The binder covered a mostly helical surface of a tetratricopeptide repeat protein from Ottowia thiooxydans. Phenylalanines near the target's N-terminus and leucines and alanines from later helices formed a greasy face, bordered by polar and charged side chains. The binder, a 64-residue helical hairpin, laid its second helix along this face, while its first helix touched the edge.

Target sequence: MTDSSQSDTQADQFDLKAFSEAFHEEFEKLPAANRFSPEQLEVIYGMGYAHAQQKQWEQALPIFAFLSQYGPSRRHYLAGLAQCTRELGRLDEAKNVYALMLTLFPDHLEPGVQLAECQLALGEVSAALTTLNLLLEISEDGSSLKRRVQSFLDRLGSNLPQSAP

Starting binder: MSRKEELKKAIKEIEKQLQELHDRREELEESGDEDDVEERVEIFLKTVELYIKYAILRFELARE

Computed backbone of the complex, before any changes:
Amino acid sequence: MTDSSQSDTQADQFDLKAFSEAFHEEFEKLPAANRFSPEQLEVIYGMGYAHAQQKQWEQALPIFAFLSQYGPSRRHYLAGLAQCTRELGRLDEAKNVYALMLTLFPDHLEPGVQLAECQLALGEVSAALTTLNLLLEISEDGSSLKRRVQSFLDRLGSNLPQSAP
Amino acid sequence: MSRKEELKKAIKEIEKQLQELHDRREELEESGDEDDVEERVEIFLKTVELYIKYAILRFELARE
């Protein structure tokens, strides 16, 4: 993004990687963050995963919320939380967890597709299009992610009322 | 109040709400009540929401 008609410094001043590192540091300062060893958390993860595999989302939700609170630097804990909230129809919360995952793990873009899906289900079409177009721009040429995003955009274009782009 | 000052005020309000949620979480951890599980989940999900709003406001402030 280098268009001089916009503020050229806004993206440079907001360094996503530096923000992600500071955000991780704030999570690690929470009194709960180091109460359990990584090995203990992984055992608990197995329990949450088993519930999720059986589509027992009500039972899985508190487990993944617990894991996300005590091990916030572990992407798969947040992925479980996002899935549980989404499956339970708590789309605003799911949207926020997917957004958090992109903030904390900017090299893992797949949650952006789920973010866009949540935005659409909430009626936030402009936000969803913005999300998908950014994903299309930054994903690697030839990647499965880029193909998924393009297919998603194509379906939206065929199903949306035409407005001034 | 200027746009920049409005953003700073909004950021401070978010920081206050995050502190209140942190304090409530500590109260629940001390109690250990099993009925607190649902409230702990809701507090964490609200905390996630506030962190996202915080990030957006910080991004907007950097543009000013």
């Amino acid at each position: 993004m280098t268009d001089s008609s916009q503020s050229d410094t806004q993206a440079d001043q907001f360094d996503l990687k530096a923000f992600s590192e500071a955000f991780h540091e704030e999570f690690e300062k929470l009194p709960a963050a180091n109460r359990f060893s990584p090995e203990q958390l992984e055992v608990i993860y197995g329990m949450g995963y088993a519930h999720a595999q059986q589509k027992q989302w009500e039972q899985a939700l508190p487990i993944f919320a617990f894991l996300s609170q005590y091990g916030p630097s572990r992407r798969h804990y947040l992925a479980g939380l996002a899935q549980c909230t989404r499956e339970l129809g708590r789309l605003d919360e799911a949207k926020n967890v997917y957004a958090l995952m992109l903030t904390l793990f900017p090299d893992h873009l797949e949650p952006g597709v789920q973010l866009a899906e949540c935005q659409l289900a909430l009626g936030e079409v402009s936000a969803a299009l913005t999300t998908l177009n950014l994903l299309l721009e930054i994903s690697e040429d030839g990647s499965s992610l880029k193909r998924r995003v393009q297919s998603f955009l194509d379906r939206l274009g065929s199903n949306l009322p035409q407005s001034a782009p | 109040m200027s746009r920049k000052e409005e953003l700073k005020k909004a950021i401070k309000e978010i920081e206050k709400q995050l502190q209140e949620l942190h304090d409530r979480r500590e109260e629940l951890e001390e109690s250990g009540d099993e009925d607190d599980v649902e409230e702990r989940v809701e507090i964490f999900l609200k905390t996630v929401e506030l962190y996202i709003k915080y990030a957006i406001l910080r991004f907007e402030l950097a543009r000013e």

All structures and binding outcomes here were computed from models of the complex, and none was measured. Each candidate was built on the current lead, initially the starting design, and compared with it.

## Candidate 1

Predicted binding by the E29D, V37L, L45I, Y51W variant trailed far behind that of the starting design. In the original binder, Glu29 hydrogen-bonded to target Tyr70, Val37 rested on target Pro62, Leu45 lay against target Leu81, Thr85 and Glu93, and Tyr51 met target Phe23 and Phe27. The substitutions look conservative, but each alters reach or shape. The variant had no reliable pose, so the loss could not be traced to any one of them.

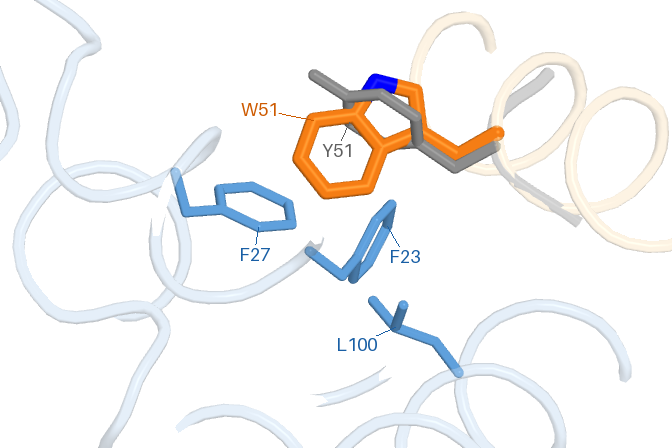
Y51W laid onto the earlier pose near target Phe23, Phe27 and Leu100, with the old side chain gray, the new one orange and target residues blue. Only one of the repeated predictions is pictured each time, with dashes for its possible hydrogen bonds; only those that persist from model to model count as bonds in the text.

## Candidate 2

Modelling H22F with F44Y suggested essentially unchanged binding. Binder Phe22 sat on target Leu30, as the histidine had. Binder Tyr44 kept the phenylalanine's packing against target Ser68, Gln69 and Leu81 and added a hydrogen bond to the Ser68 backbone. Elsewhere, binder Val37 lost target Pro62 and binder Leu45 lost target Thr85, perhaps offsetting the new bond. The starting design remained the current lead.

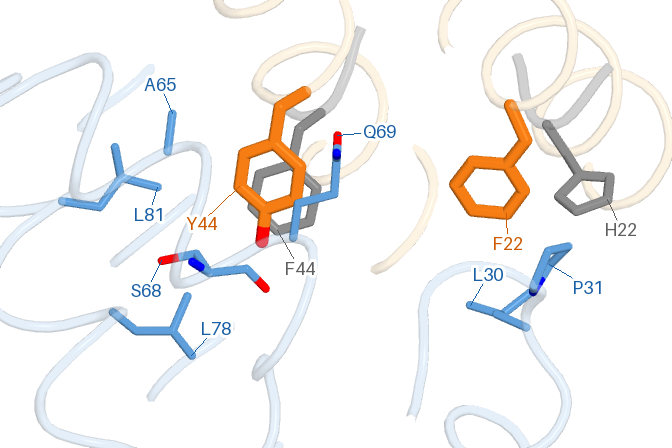
F44Y and H22F, with target Leu30, Pro31, Ser68, Gln69 and Leu81.

## Candidate 3

Carrying H22M and R63H, the binder was predicted to bind less well. Its His22 had touched target Leu30, and its Arg63 had reached target Gln10. Methionine gives up a flat ring and histidine a long, charged arm, but without a dependable model of the complex, neither explanation could be checked.

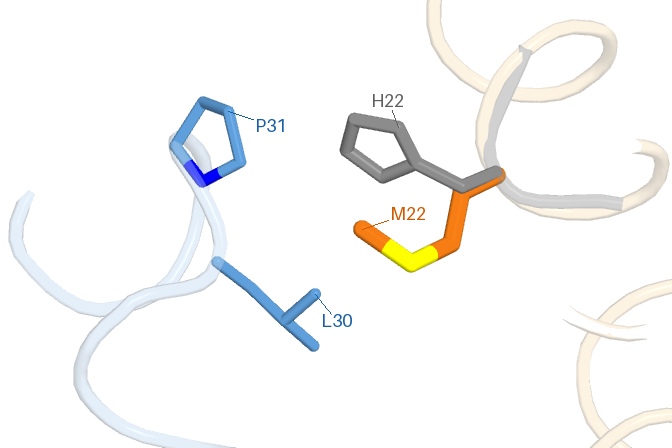
H22M laid onto the earlier pose, beside target Leu30 and Pro31.

## Candidate 4

Next came L45M with F59H, and the predicted affinity fell. Binder Leu45 had fitted against target Leu81, Thr85 and Glu93, while binder Phe59 lay on target Phe14. A more flexible chain at the first site or a more polar ring at the second could have loosened hydrophobic packing, though the variant's placement was too uncertain to tell.

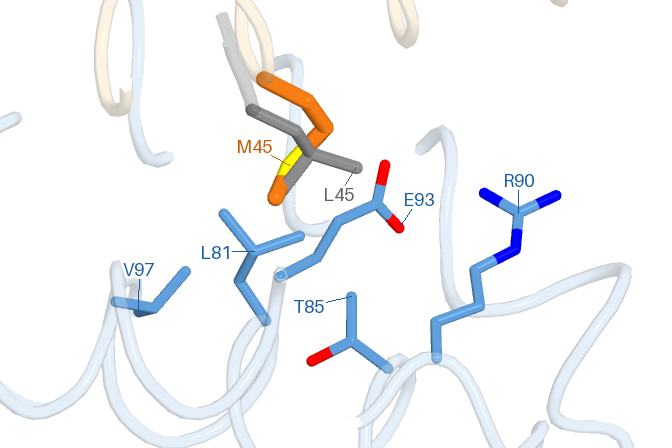
L45M, with target Leu81, Thr85, Arg90, Glu93 and Val97.

## Candidate 5

With Y51L and R63K, the modelled interaction was undermined, and no convincing pose emerged. Leucine kept binder position 51 hydrophobic but removed the broad ring that had met target Phe23 and Phe27. Lysine preserved the charge of binder Arg63, which had touched target Gln10. I suspect the missing ring, although the pair was only tested together.

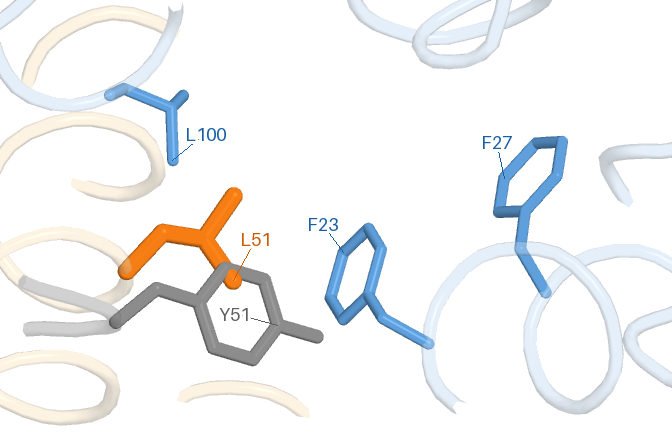
Y51L, with target Phe23, Phe27 and Leu100.

## Candidate 6

According to the model, R40E, L45V, Y51K and R63Q together probably impaired recognition severely. Binder Arg40 had only grazed target Tyr70, and binder Arg63 lay peripherally at target Gln10. More tellingly, valine shortened the side chain facing target Leu81, and lysine brought a charge to the site facing target Phe23 and Phe27. Both changes could disrupt packing, but the complex could not be modelled with confidence.

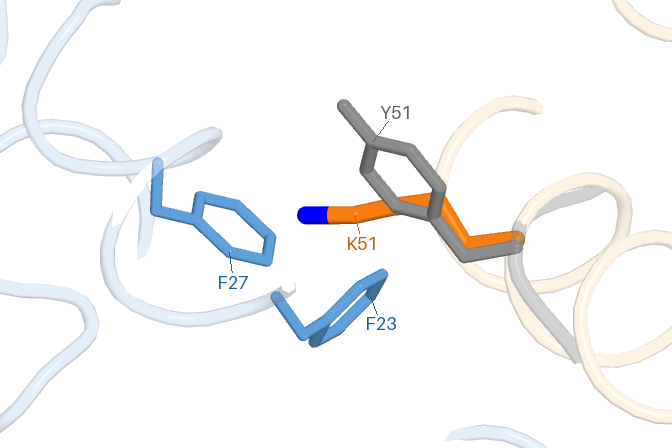
Y51K laid onto the earlier pose, near target Phe23 and Phe27.

## Candidate 7

Computed binding by the E49D, R63Q variant fell short of the current lead's. Binder Glu49 had leaned on target Asn96, and binder Arg63 on target Gln10. Both replacements are shorter, and aspartate is less comfortable than glutamate in a helix. The pose was uncertain, and these modest contacts offered no clear explanation. The starting design still led.

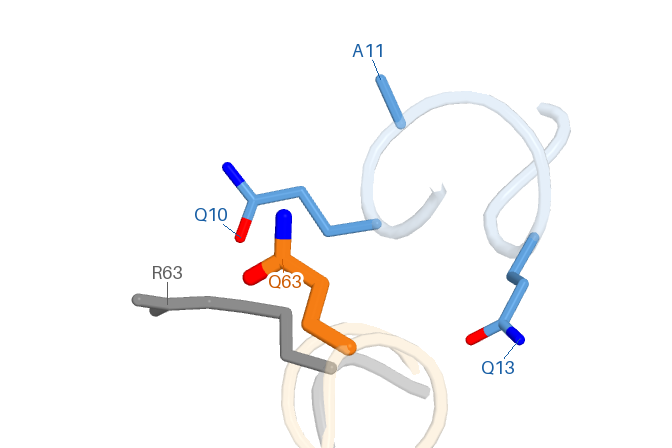
R63Q laid onto the earlier pose, by target Gln10, Ala11 and Gln13.

## Candidate 8

Modelling V41T with Y54R suggested far better binding. Binder Tyr54 had made no steady contact, whereas Arg54 formed a salt bridge with target Glu26. Binder Thr41, similar to valine in shape but more polar, stayed against target Leu61 and Ala65 and let go of Pro62. The new charge pair beside the hydrophobic face is the most obvious explanation, but the pose also shifted, and neither mutation was tested alone. This became the current lead.

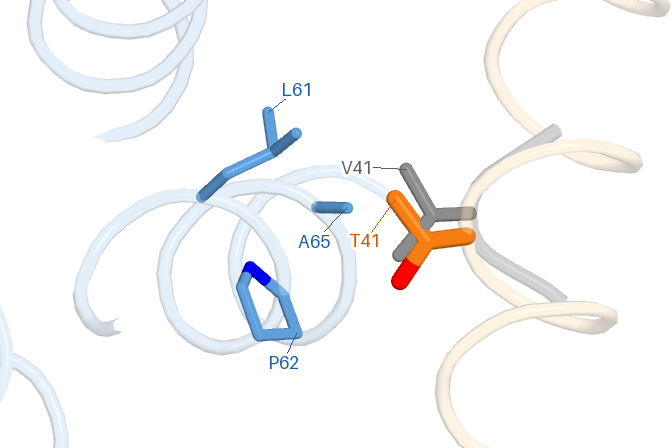
V41T, with target Leu61, Pro62 and Ala65.

## Candidate 9

Bearing R54E and R63L, the binder was greatly impaired in predicted binding and had no trustworthy pose. Binder Arg63 had merely brushed target Asp12, while binder Arg54 had been paired with target Glu26. Glutamate at position 54 would turn that attraction into repulsion, making it the likelier culprit.

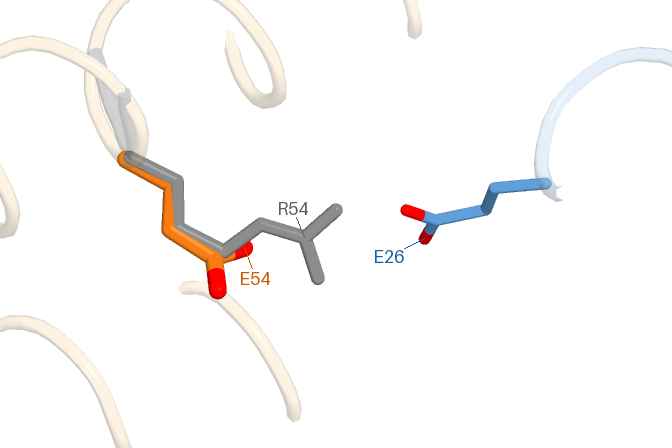
R54E laid onto the earlier pose, near target Glu26.

## Candidate 10

The next combination was D33P, V48I, I52L and F59Y, and it raised the predicted affinity. Binder Ile48 kept valine's contacts with target Asn96 and Leu100, using a slightly larger side chain. Binder Leu52 retained target Ala99 and traded Leu100 for Phe23 and Asn96. Binder Tyr59 remained on target Phe14, and position 33, in the binder's loop, made no steady contact before or after.

Binder Glu29 also gained a salt bridge with target Arg35. That bridge, a snugger hydrophobic fit or a stiffer loop could each have contributed. All four mutations passed into the current lead.

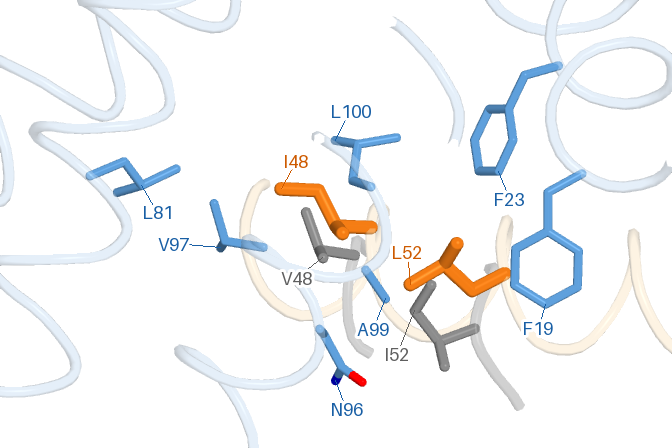
I52L and V48I, with target Phe23, Asn96, Val97, Ala99 and Leu100.

## Candidate 11

With V37A, L45Y, L52M and R58Y, the computed interaction was badly undermined, leaving no credible pose. In the current lead, binder Val37 touched target Pro62, binder Leu45 sat against target Leu81, Thr85 and Glu93, and binder Leu52 met target Phe23, Asn96 and Ala99. Binder Arg58 formed a salt bridge to target Glu26. Removing that charge and crowding the Leu45 site with a ring were both plausible costs.

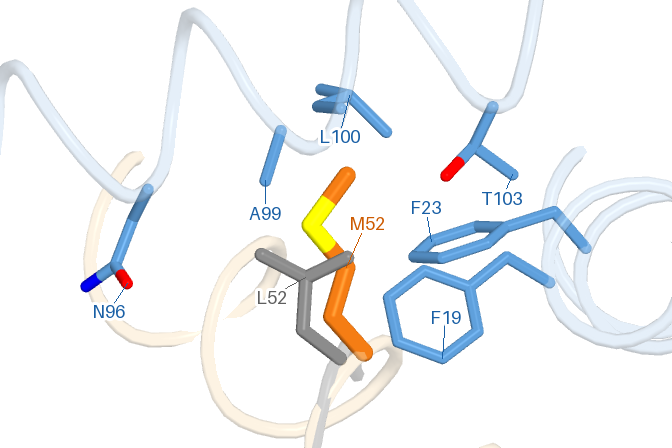
L52M laid onto the earlier pose, among target Phe23, Asn96, Ala99 and Leu100.

## Candidate 12

In the model, T41Q with R58H probably left recognition much poorer. Glutamine put a long polar side chain where compact binder Thr41 had met target Leu61 and Ala65. Histidine, shorter and mostly neutral, was unlikely to maintain binder Arg58's salt bridge to target Glu26. With no reliable pose, either could have been responsible.

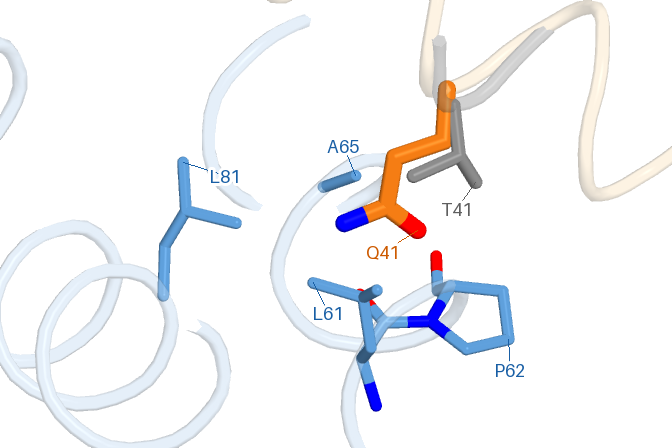
T41Q laid onto the earlier pose, near target Leu61, Pro62, Ala65 and Leu81.

## Candidate 13

Predicted binding by the F44M, E49V variant lagged far behind that of the current lead. Binder Phe44 had spanned target Ala65, Ser68, Gln69 and Leu81; methionine gave up Ser68 and Leu81 and picked up Phe23. Binder Val49 packed on target Asn96, which the glutamate had only skimmed. The pose shifted, and although binder Leu52 gained target Leu100, binder Arg54 lost its bridge to target Glu26. The ring at position 44 may have helped hold the helix in register.

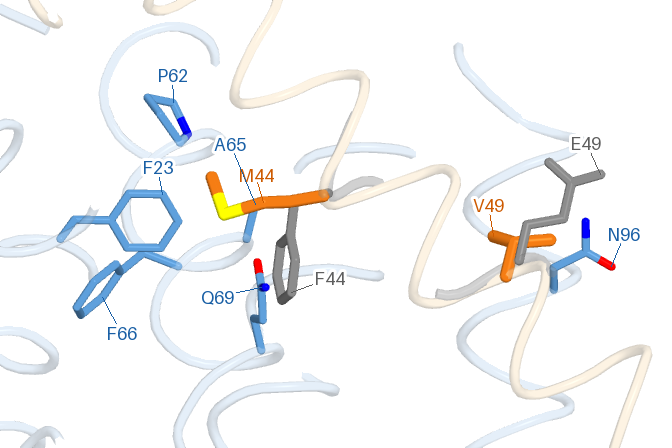
F44M and E49V, with the old binder laid onto the new pose, near target Phe23, Ala65, Gln69 and Asn96.

## Candidate 14

Modelling H22Y, T41I, Y51R and I56F suggested much weaker binding. Binder Arg51 lay against target Phe27 and Leu30, whereas the tyrosine had covered target Phe23 and Glu26. The other sites changed little: binder position 22 still lacked a steady partner, Ile41 kept target Leu61 and Ala65, and position 56 still only grazed target Phe19.

Further away, binder Glu42 lost its salt bridge to target Arg90, binder Leu45 lost target Thr85, and binder Leu52 lost target Asn96. A charge among hydrophobic residues, or extra bulk at position 41, may have unsettled the helix.

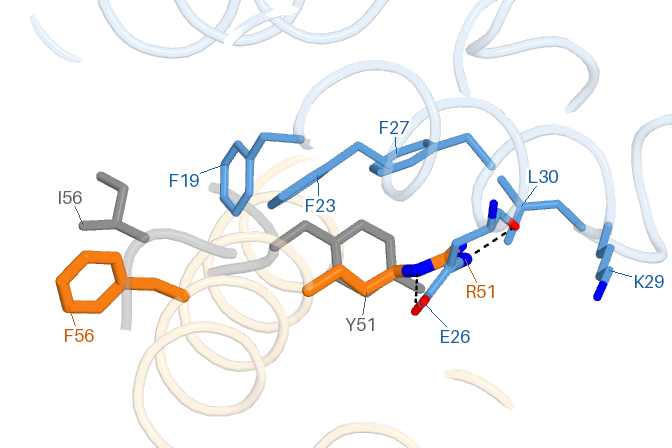
Y51R and I56F, with target Phe19, Phe23, Glu26, Phe27 and Leu30.

## Candidate 15

Carrying I48L and E49Y, the binder was expected to bind far less well. Its Leu48 kept target Leu100 but exchanged Asn96 for Phe27, while its Tyr49 settled on Asn96, which the glutamate had scarcely touched. These contacts do not explain so large a loss.

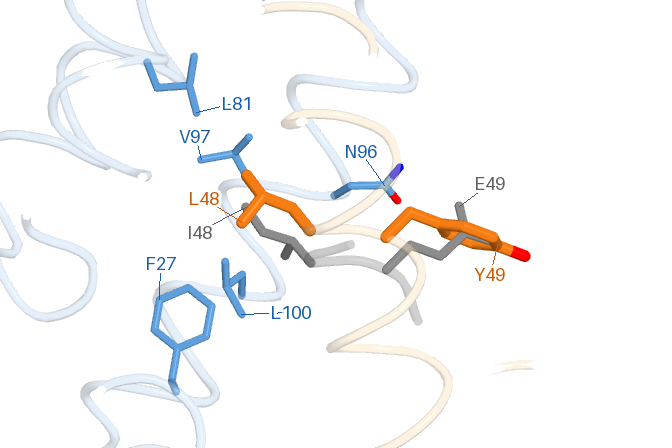
I48L and E49Y, with target Phe27, Leu81, Asn96, Val97 and Leu100.

## Candidate 16

Then came R40F with A55H, and the predicted affinity rose. Binder Arg40 had just brushed target Gln69, but phenylalanine packed against both Gln69 and Tyr70. Binder Ala55 had touched only target Phe23; histidine lay against target Phe19, Ala22 and Phe23 and hydrogen-bonded to the backbone of both phenylalanines.

Binder Tyr51, Leu52 and Tyr59 also gained target Phe27, Leu100 and Phe19, respectively. The new rings appeared to fill unused space, though their shares of the gain could not be separated. This became the current lead.

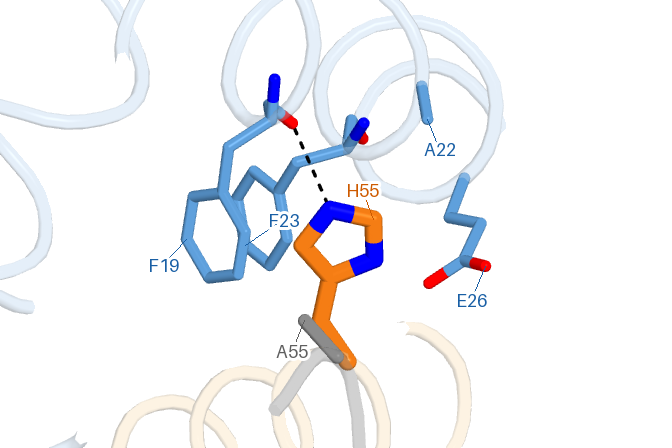
A55H, with target Phe19, Ala22, Phe23 and Glu26.

## Candidate 17

With I56M and R63K, the modelled interaction was about as strong as before. Binder Met56 kept isoleucine's contact with target Phe19 and extended to Phe14. Binder Lys63 skimmed target Gln13, where arginine had skimmed both Gln10 and Gln13. Binder His55 gained a hydrogen bond to target Glu26, but binder Tyr51 lost target Phe27, so gains and losses may have cancelled. Neither mutation was kept.

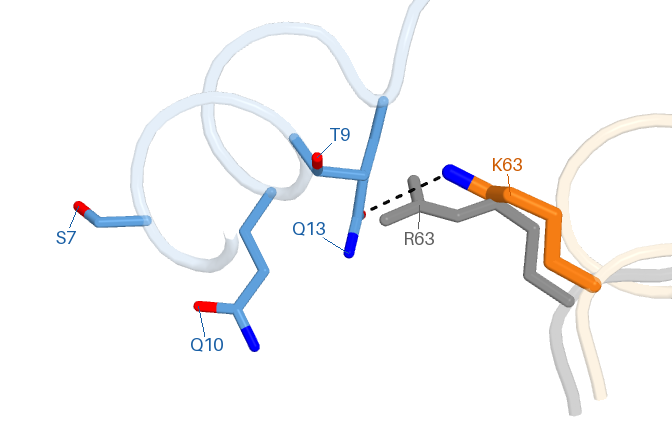
R63K, with target Ser7, Thr9, Gln10 and Gln13.

## The final design

Candidate 16 was the best overall, with a confidently modelled interface and far better predicted binding than the start. It carried D33P, R40F, V41T, V48I, I52L, Y54R, A55H and F59Y.

Final binder: MSRKEELKKAIKEIEKQLQELHDRREELEESGPEDDVEEFTEIFLKTIELYLKRHILRYELARE

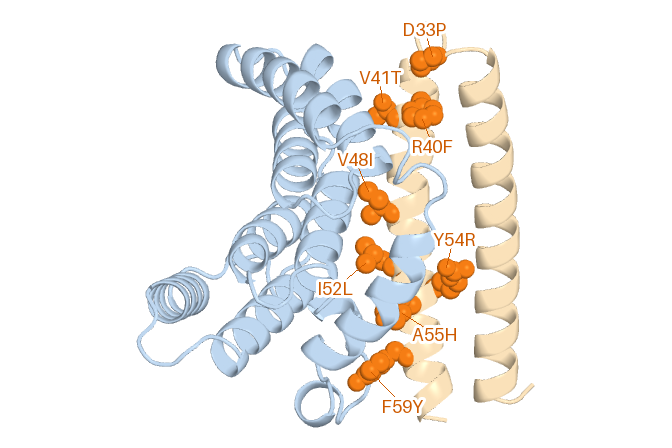
The whole final complex, with the target pale blue, the binder pale orange and side chains that differ from the start as orange spheres.

## What the target wants

Because mutations always came in groups, preferences at single positions are inferences. The predictions favor a closely fitted hydrophobic stripe on the binder's second helix: an aromatic ring at 44 against target Ser68, Gln69 and Leu81, leucine at 45 against target Leu81 and Thr85, and Ile48 and Leu52 over target Asn96 and Leu100. Compact Thr41 suits target Leu61 and Ala65. Rings extend the stripe, with binder Phe40 on target Tyr70 and binder Tyr51, His55 and Tyr59 along the target's N-terminal phenylalanines.

Around the edge, the models favor complementary charges: binder Arg54 and Arg58 for target Glu26, binder Glu29 for target Arg35, and binder Glu42 for target Arg90. They argue against removing either arginine, losing the ring at 44, lengthening the side chain at 41, or replacing Leu45 or Tyr51. Every candidate that did so had poorer predicted binding, even when the substitution looked conservative.